# A minibinder against a bacterial LysR family transcriptional regulator

Target, a bacterial LysR family transcriptional regulator: MELRHLKYFVTVAEELSFSRAAVRLDISQPTLSRQIKNLEDELNVVLFLRQSDGLILTEGGKFFLEQSKRYFTSQSCRRANPQGSLH

Starting minibinder: SPTPRLIKRVEQSDDPHFTGLLLAALIASPDADLDEVEKLLEKTIKRYEEKAEEDGDEDAKEVKKTLEKFLEIVRELKAAQ

Structure prediction before any mutation:
């Protein structure tokens, strides 16, 4: 599990849309979707559900999101990264 | 099964925030043994309590508080079984 995969997850969680997150990340939607699936498989969790009204976070996704944001903040504080997207 | 691998990574991690990430994943996992997760949380909380006291590590202090909330959730989940 790499910092890049957490950035992808956090961006999808903020947008609640794979296509909007892919645009924001400047990668293809199939690539983003595959990376999120790989993350879910590595952690043995389900982070998102598709519902009739759109994409939502699972309860596990909410727990993981909160810790992912904290991990980003800790890495940004240890490295000066003025181009980082979600410090 | 990825659960035993995640437990091992929690035990080996020296990064408080990464440890919190792995524990959040364990709690969210449908296959997790809640008794094992509870014991791992208790051990990890003690480890980061010691780091927070000895080193003044603010990250360890903050993550310890988060892990205490996780422990409460796990205990409630166990009681509901």
């Amino acid at each position: 599990m790499e910092l890049r995969h957490l950035k992808y997850f956090v961006t999808v969680a903020e947008e609640l849309s794979f296509s909007r997150a892919a645009v924001r990340l400047d990668i293809s939607q199939p690539t983003l979707s595959r990376q999120i699936k790989n993350l879910e498989d590595e952690l043995n969790v389900v982070l998102f559900l598709r519902q009739s009204d759109g994409l939502i976070l699972t309860e596990g996704g909410k727990f993981f999101l909160e810790q992912s944001k904290r991990y980003f903040t800790s890495q940004s504080c240890r490295r000066a990264n003025p181009q980082g997207s979600l410090h | 099964s990825p659960t035993p691998r995640l437990i091992k990574r929690v035990e080996q991690s020296d990064d408080p925030h990464f440890t919190g990430l792995l524990l959040a994943a364990l709690i969210a996992s449908p296959d997790a043994d809640l008794d094992e997760v509870e014991k791992l949380l208790e051990k990890t909380i003690k480890r980061y309590e010691e780091k927070a006291e000895e080193d003044g590590d603010e990250d360890a202090k903050e993550v310890k508080k988060t892990l205490e909330k996780f422990l409460e959730i796990v205990r409630e989940l166990k009681a509901a079984q």

All structures and binding effects described here were computed, and none was measured.

## The rim of the site

The first variant carried D31S, in a binder loop where Asp31 grazed target Asn44. Predicted binding was essentially unchanged. Ser31 formed a hydrogen bond with Asn44, apparently of little net value, and the starting design remained the reference.

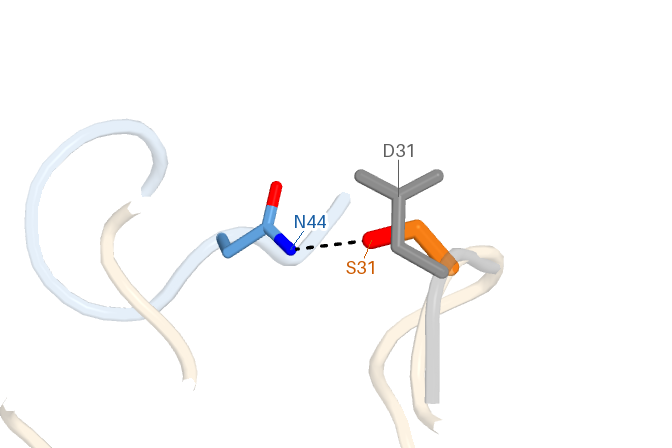
D31S beside target Asn44, with the old side chain in gray, the new one in orange and the target in blue. These views use one predicted model apiece and draw its polar contacts as dashes; the text goes by what most predictions agree on, which may be fewer bonds.

D59A removed a charge from binder helix 4, where Asp59 had no steady contact with the target. It made no appreciable difference to predicted binding. Alanine also stayed clear of the target and was not kept.

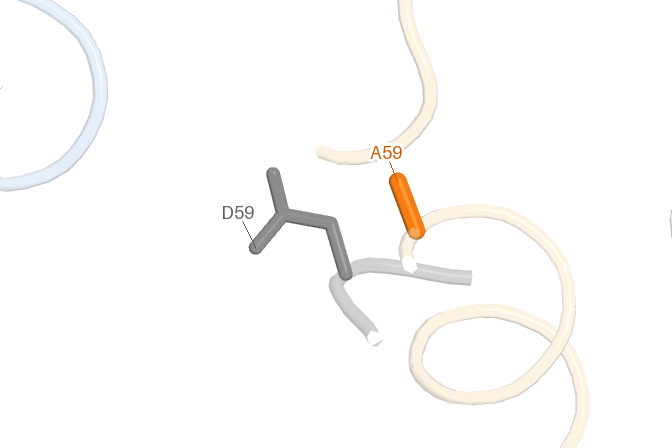
D59A, with no target residue near enough to be drawn.

In helix 1, R9K replaced an arginine that formed a salt bridge with target Glu42. Predicted binding held level. Lysine made no steady contact, which suggested that the bridge contributed little, and Arg9 stayed.

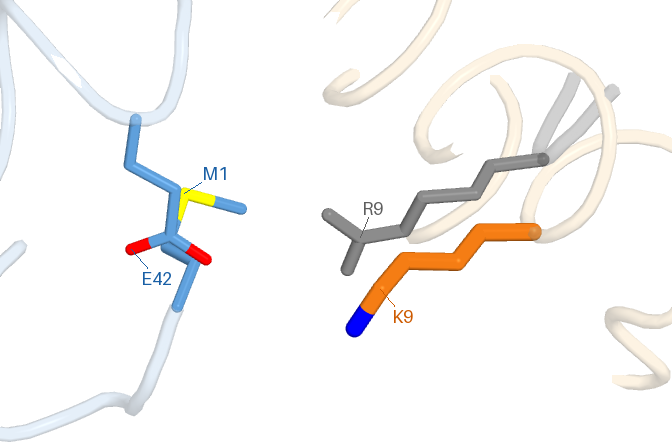
R9K with target Met1 and Glu42.

## Helix 2 and its surroundings

A25L enlarged a helix 2 alanine that lay against target Leu43 and Phe64. Predicted binding was weaker, and the substitution was dropped. No reliable pose emerged; leucine probably needed more room than this close approach allowed.

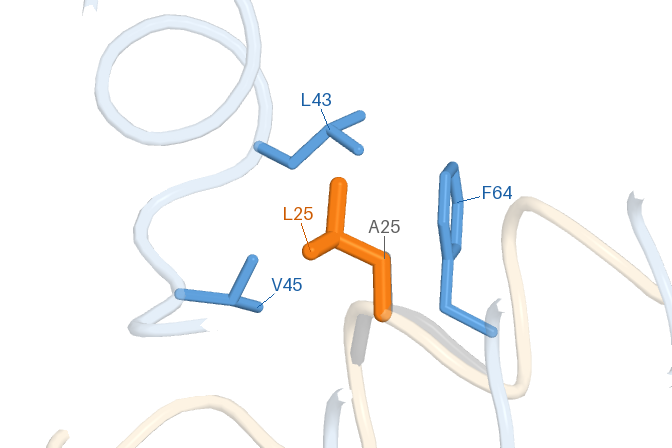
A25L laid onto the earlier design's pose, with target Leu43, Val45 and Phe64.

The next variant paired R5L with D15Y. Binder Arg5 had brushed target Glu42, while Asp15, in a loop, had a salt bridge with target Arg78. The pair weakened predicted binding and was set aside. The complex could not be modelled with confidence, and although both substitutions removed a charge near an opposite one, their effects could not be separated.

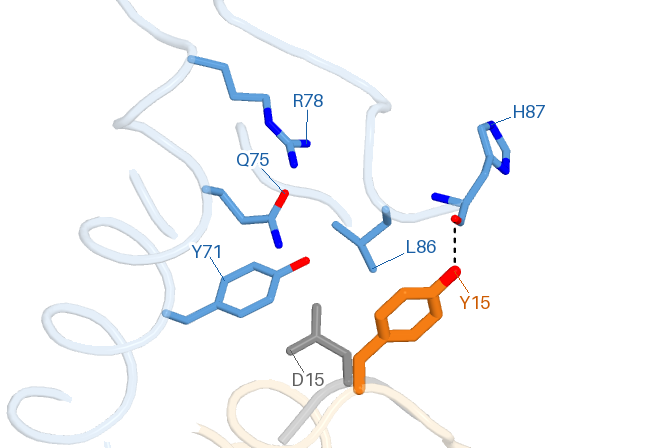
D15Y with target Tyr71, Gln75 and Arg78 among the residues drawn.

H17G, A28L and F70N were then made together. In helix 2, His17 had rested on target Tyr71 and Ser74, and Ala28 on target Gly60; in helix 4, Phe70 had lain against target Gln67. Predicted binding was stronger, and this variant became the reference.

Leu28 reached target Val45 and Phe63 as well as Gly60, Asn70 hydrogen-bonded to Gln67, and Gly17 only skimmed Tyr71. Elsewhere, binder Leu22 met target Met1, while Ala25 lost its contact with Phe64 and Ser29 its hydrogen bonds to Asn44. Leucine plausibly filled the space over a target glycine, and asparagine suited the amide of a glutamine, but no substitution could be credited alone.

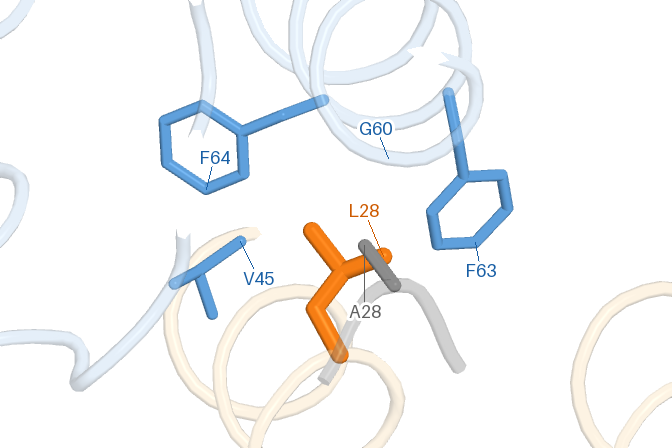
A28L with target Val45, Gly60, Phe63 and Phe64.

Another variant combined D15K, G17P and A25G. In the new reference, binder Asp15 and Gly17 lightly touched target Tyr71, and Ala25 sat on target Leu43. Predicted binding was much weaker, with no dependable pose, and none was retained. Proline and glycine can both destabilize a helix, so helix 2 may have suffered, though the charge reversal could also have contributed.

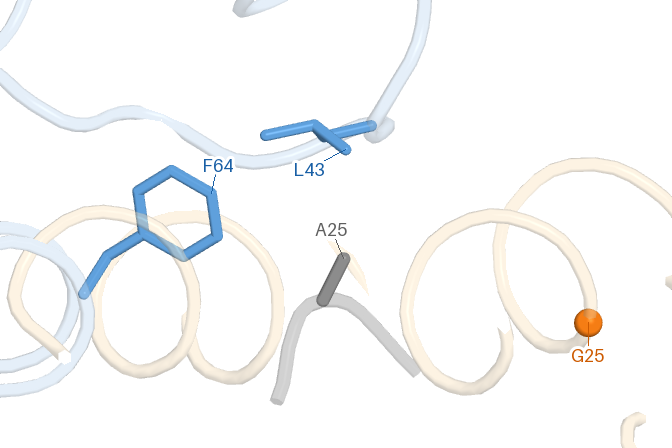
A25G laid onto the earlier design's pose, with target Leu43 and Phe64.

A25L returned alongside R5Q. Binder Ala25 still contacted target Leu43, whereas Arg5 now had no steady partner. This variant was predicted to bind far more weakly and was discarded. Its placement was uncertain, but the result agreed with the earlier sign of crowding at position 25.

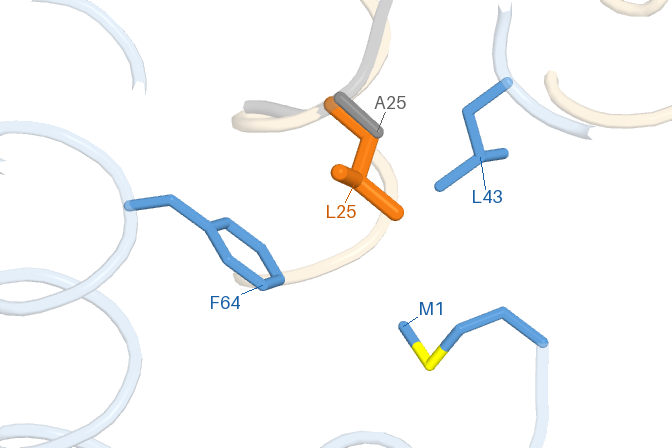
A25L with target Met1, Leu43 and Phe64.

L6V, L21F and T66S each altered a different helix. Binder Leu6 had packed against target Leu43; Leu21 had nestled among target Leu6, Gln67, Ser68 and Tyr71; and Thr66 had grazed target Gln67 and Arg70. Weaker predicted binding left the reference in place. No trustworthy pose showed whether the two shortened side chains or the bulkier ring at position 21 mattered more.

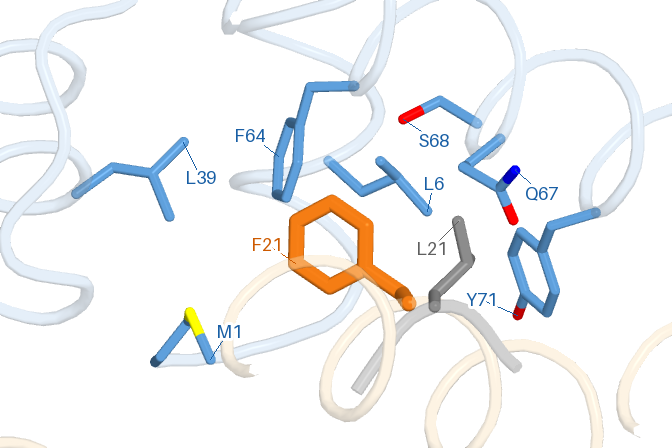
L21F with target Leu6, Phe64, Gln67, Ser68 and Tyr71 among the surrounding residues.

I27V trimmed one methyl group from a helix 2 isoleucine that leaned on target Phe63. Predicted binding became much weaker, so Ile27 stayed. The variant could not be docked convincingly. The extra carbon may have been needed to cover the aromatic ring or to support the binder's own core.

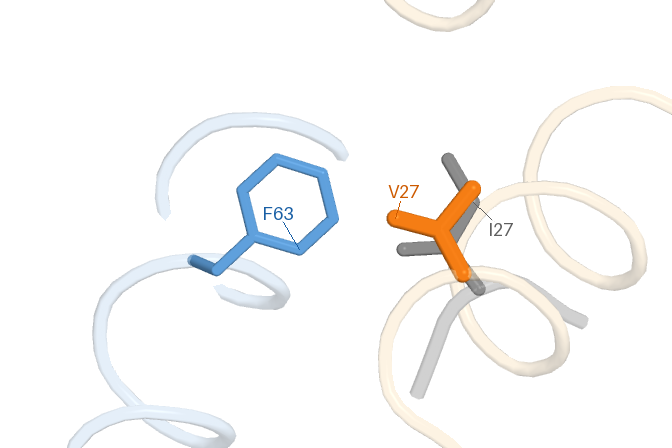
I27V next to target Phe63.

F18I, L22F and L28G all fell within helix 2. Phe18 and Leu22 had both touched target Met1, and Leu28 had covered target Val45, Gly60 and Phe63. The combination was rejected, its predicted binding being far weaker and its pose unresolved. Glycine would have left the patch under Leu28 bare, although reshaping the side chains near Met1 may also have been costly.

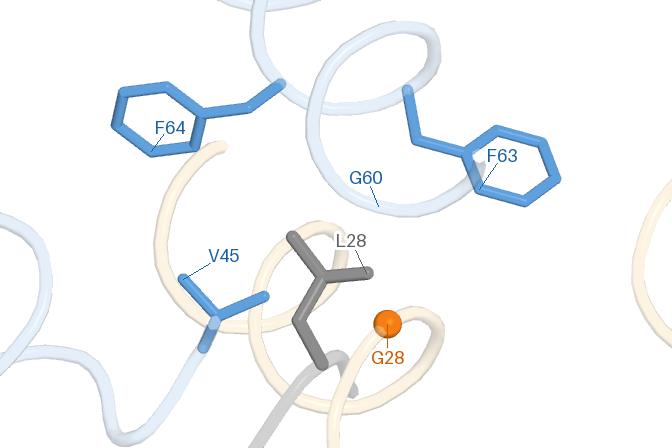
L28G with target Val45, Gly60, Phe63 and Phe64.

The next set was F18L, A25F and S29Y. Binder Phe18 had contacted target Met1, Ala25 target Leu43, and the loop residue Ser29, only faintly, target Asn44. Predicted binding was far weaker, and the reference stood. No credible pose was found. A ring at position 25 would probably crowd the site as leucine seemed to, but it was not tested alone.

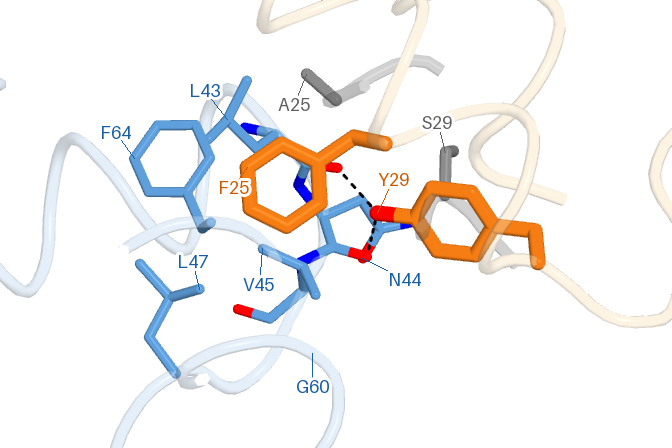
A25F and S29Y with target Leu43, Asn44, Val45, Leu47, Gly60 and Phe64.

L21N put an amide in place of the binder leucine lodged among target Leu6, Gln67, Ser68 and Tyr71. This substitution alone made predicted binding much weaker and was not adopted. The binding geometry was left in doubt, but burying a polar group without good hydrogen-bond partners is expensive, and this pocket probably required a nonpolar occupant.

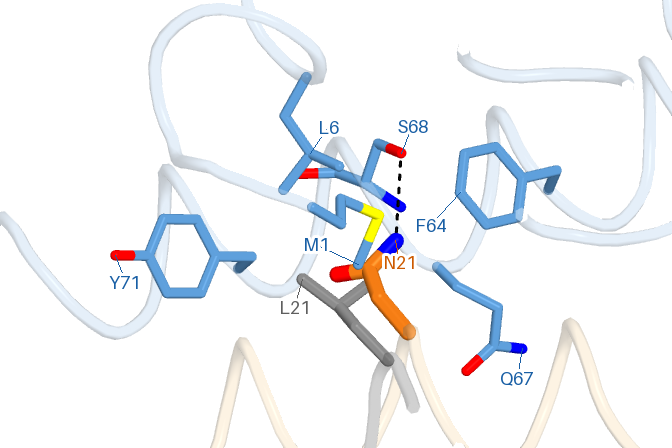
L21N with target Met1, Leu6, Phe64, Gln67, Ser68 and Tyr71.

## The loops and the flanking helices

D14E and S29N changed two binder loops. Asp14 had no steady target contact, and Ser29 just reached target Asn44. Predicted binding was weaker, so the pair was left behind. Asn29 hydrogen-bonded to Asn44 and Glu14 found no partner; these contacts did not explain the loss.

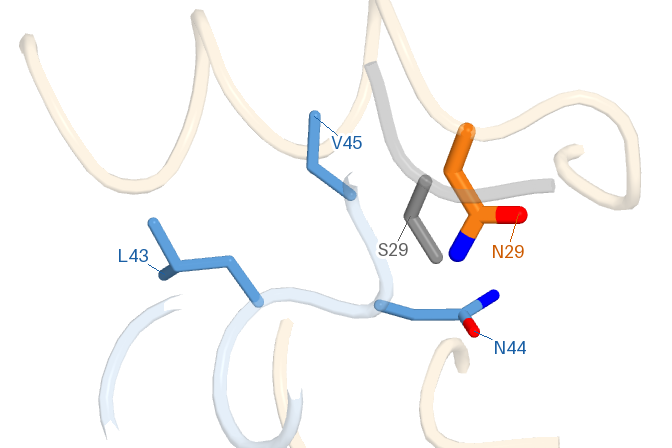
S29N with target Leu43, Asn44 and Val45.

K69E reversed a charge in binder helix 4, where Lys69 lay close to the likewise positive target Arg70. Predicted binding was much stronger, and the variant became the reference. Glu69 formed a salt bridge with Arg70, so the gain most likely came from turning repulsion into attraction. The modelled packing also shifted: binder Phe18 and Leu21 reached target Phe72, and binder Val63 met target Tyr71, while Ala24 lost touch with target Phe63.

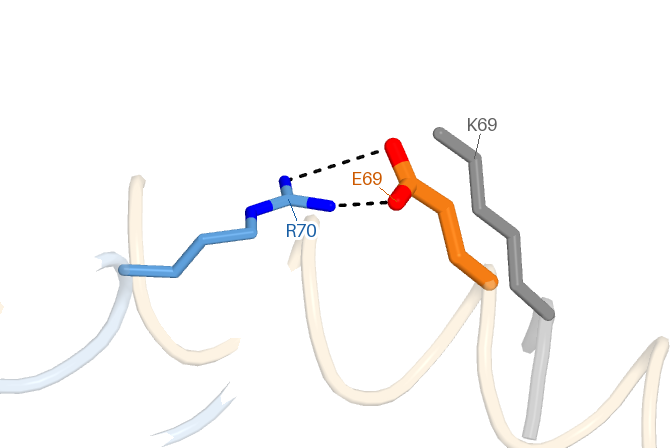
K69E beside target Arg70.

At the start of helix 1, P2N replaced a proline resting on target Asn44. Predicted binding was about the same. Asn2 hydrogen-bonded to the backbone of target Asp41, apparently an even trade, and Pro2 was retained.

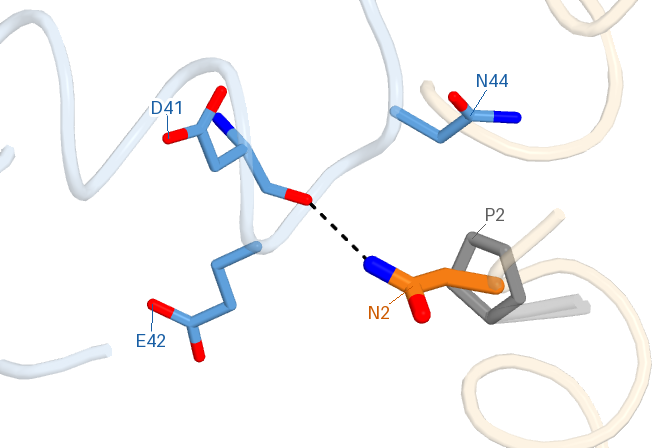
P2N with target Asp41, Glu42 and Asn44.

F18Y, A25R and D59L were introduced together. Binder Phe18 by now lay against target Met1, Glu2, Leu3 and Phe72, Ala25 remained on target Leu43, and Asp59 had no lasting contact. Far weaker predicted binding ruled the set out, and no pose could be trusted. A long, charged side chain in the tight nonpolar space at position 25 was a likely cause, though the added hydroxyl or the new leucine could have shared in it.

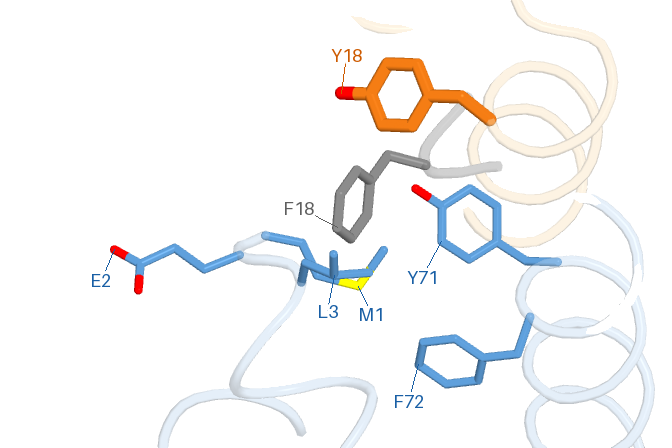
F18Y with target Met1, Glu2, Leu3, Tyr71 and Phe72.

K65H replaced a helix 4 lysine that only brushed target Arg70. Predicted binding scarcely moved, and Lys65 was kept. Histidine made no steady contact, suggesting that this position was too peripheral to matter as position 69 did.

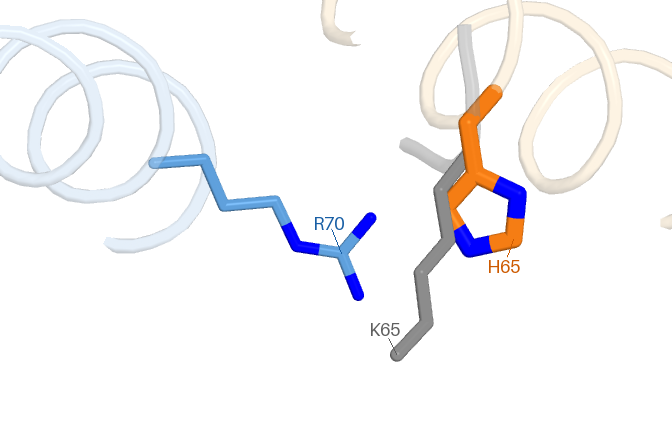
K65H near target Arg70.

S29N was tried again, this time with I73M in helix 4. Binder Ser29 had made glancing contact with target Asn44, as had Ile73 with target Phe63. Predicted binding was stronger, and both substitutions were carried forward. Asn29 lay against Asn44 and hydrogen-bonded to it and to the backbone of target Leu43, while Met73 packed onto Phe63, plausibly helped by its longer, flexible side chain. Since S29N had also appeared in a variant predicted to be weaker, the gain could have reflected methionine, the changed background or the pairing.

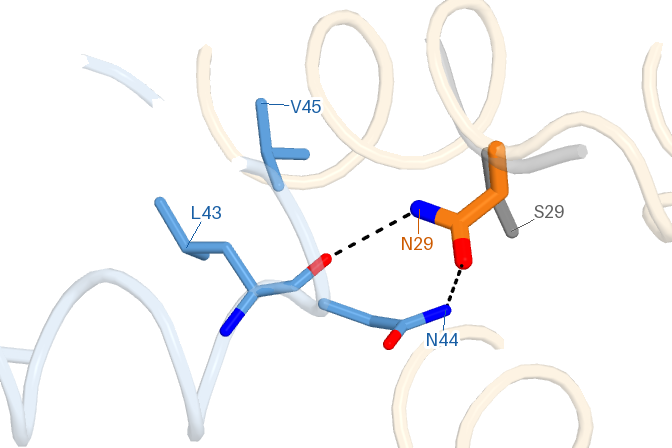
S29N, made here with I73M, beside target Leu43, Asn44 and Val45.

## The interface as a whole

That variant was the best overall, carrying H17G, A28L, S29N, K69E, F70N and I73M. Its interface was modelled with confidence, and its predicted binding was much stronger than that of the starting design.

Final minibinder: SPTPRLIKRVEQSDDPGFTGLLLAALILNPDADLDEVEKLLEKTIKRYEEKAEEDGDEDAKEVKKTLEENLEMVRELKAAQ

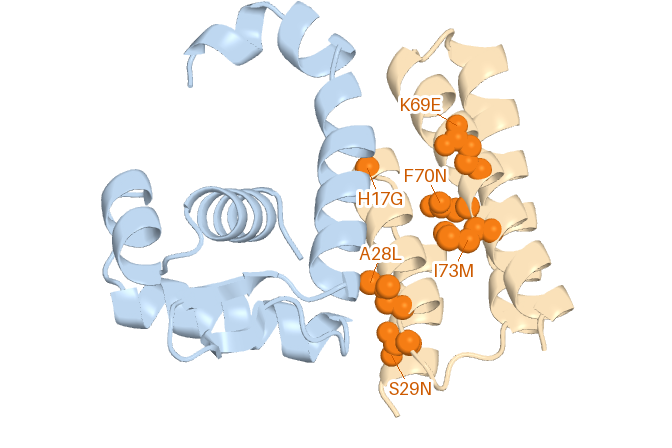
The final complex, with the target in pale blue, the binder in pale orange and the side chains that differ from the start as orange spheres.

The predictions favored a closely fitted nonpolar face on binder helix 2. Leucine at position 21 occupied the pocket around target Leu6, Phe64 and Tyr71, and alanine at 25 allowed a close approach to target Leu43. Isoleucine was preferred to valine at 27, although it was not among the final target contacts. Phe18 near target Met1 and Phe72, Leu28 over target Gly60, and Met73 on target Phe63 extended the packing, but were varied only in combination.

Among polar contacts, the clearest predicted preference was for a negative charge at binder position 69, opposite target Arg70. Asparagines at 29 and 70 matched target Asn44 and Gln67, with less certain individual value. The substitutions tried alone at binder positions 2, 9, 31, 59 and 65 made little difference. The predictions argued against a positive charge at 69, a polar residue at 21, a shorter side chain at 27 and added bulk at 25, where every replacement tried, even glycine, belonged to a variant predicted to bind more weakly.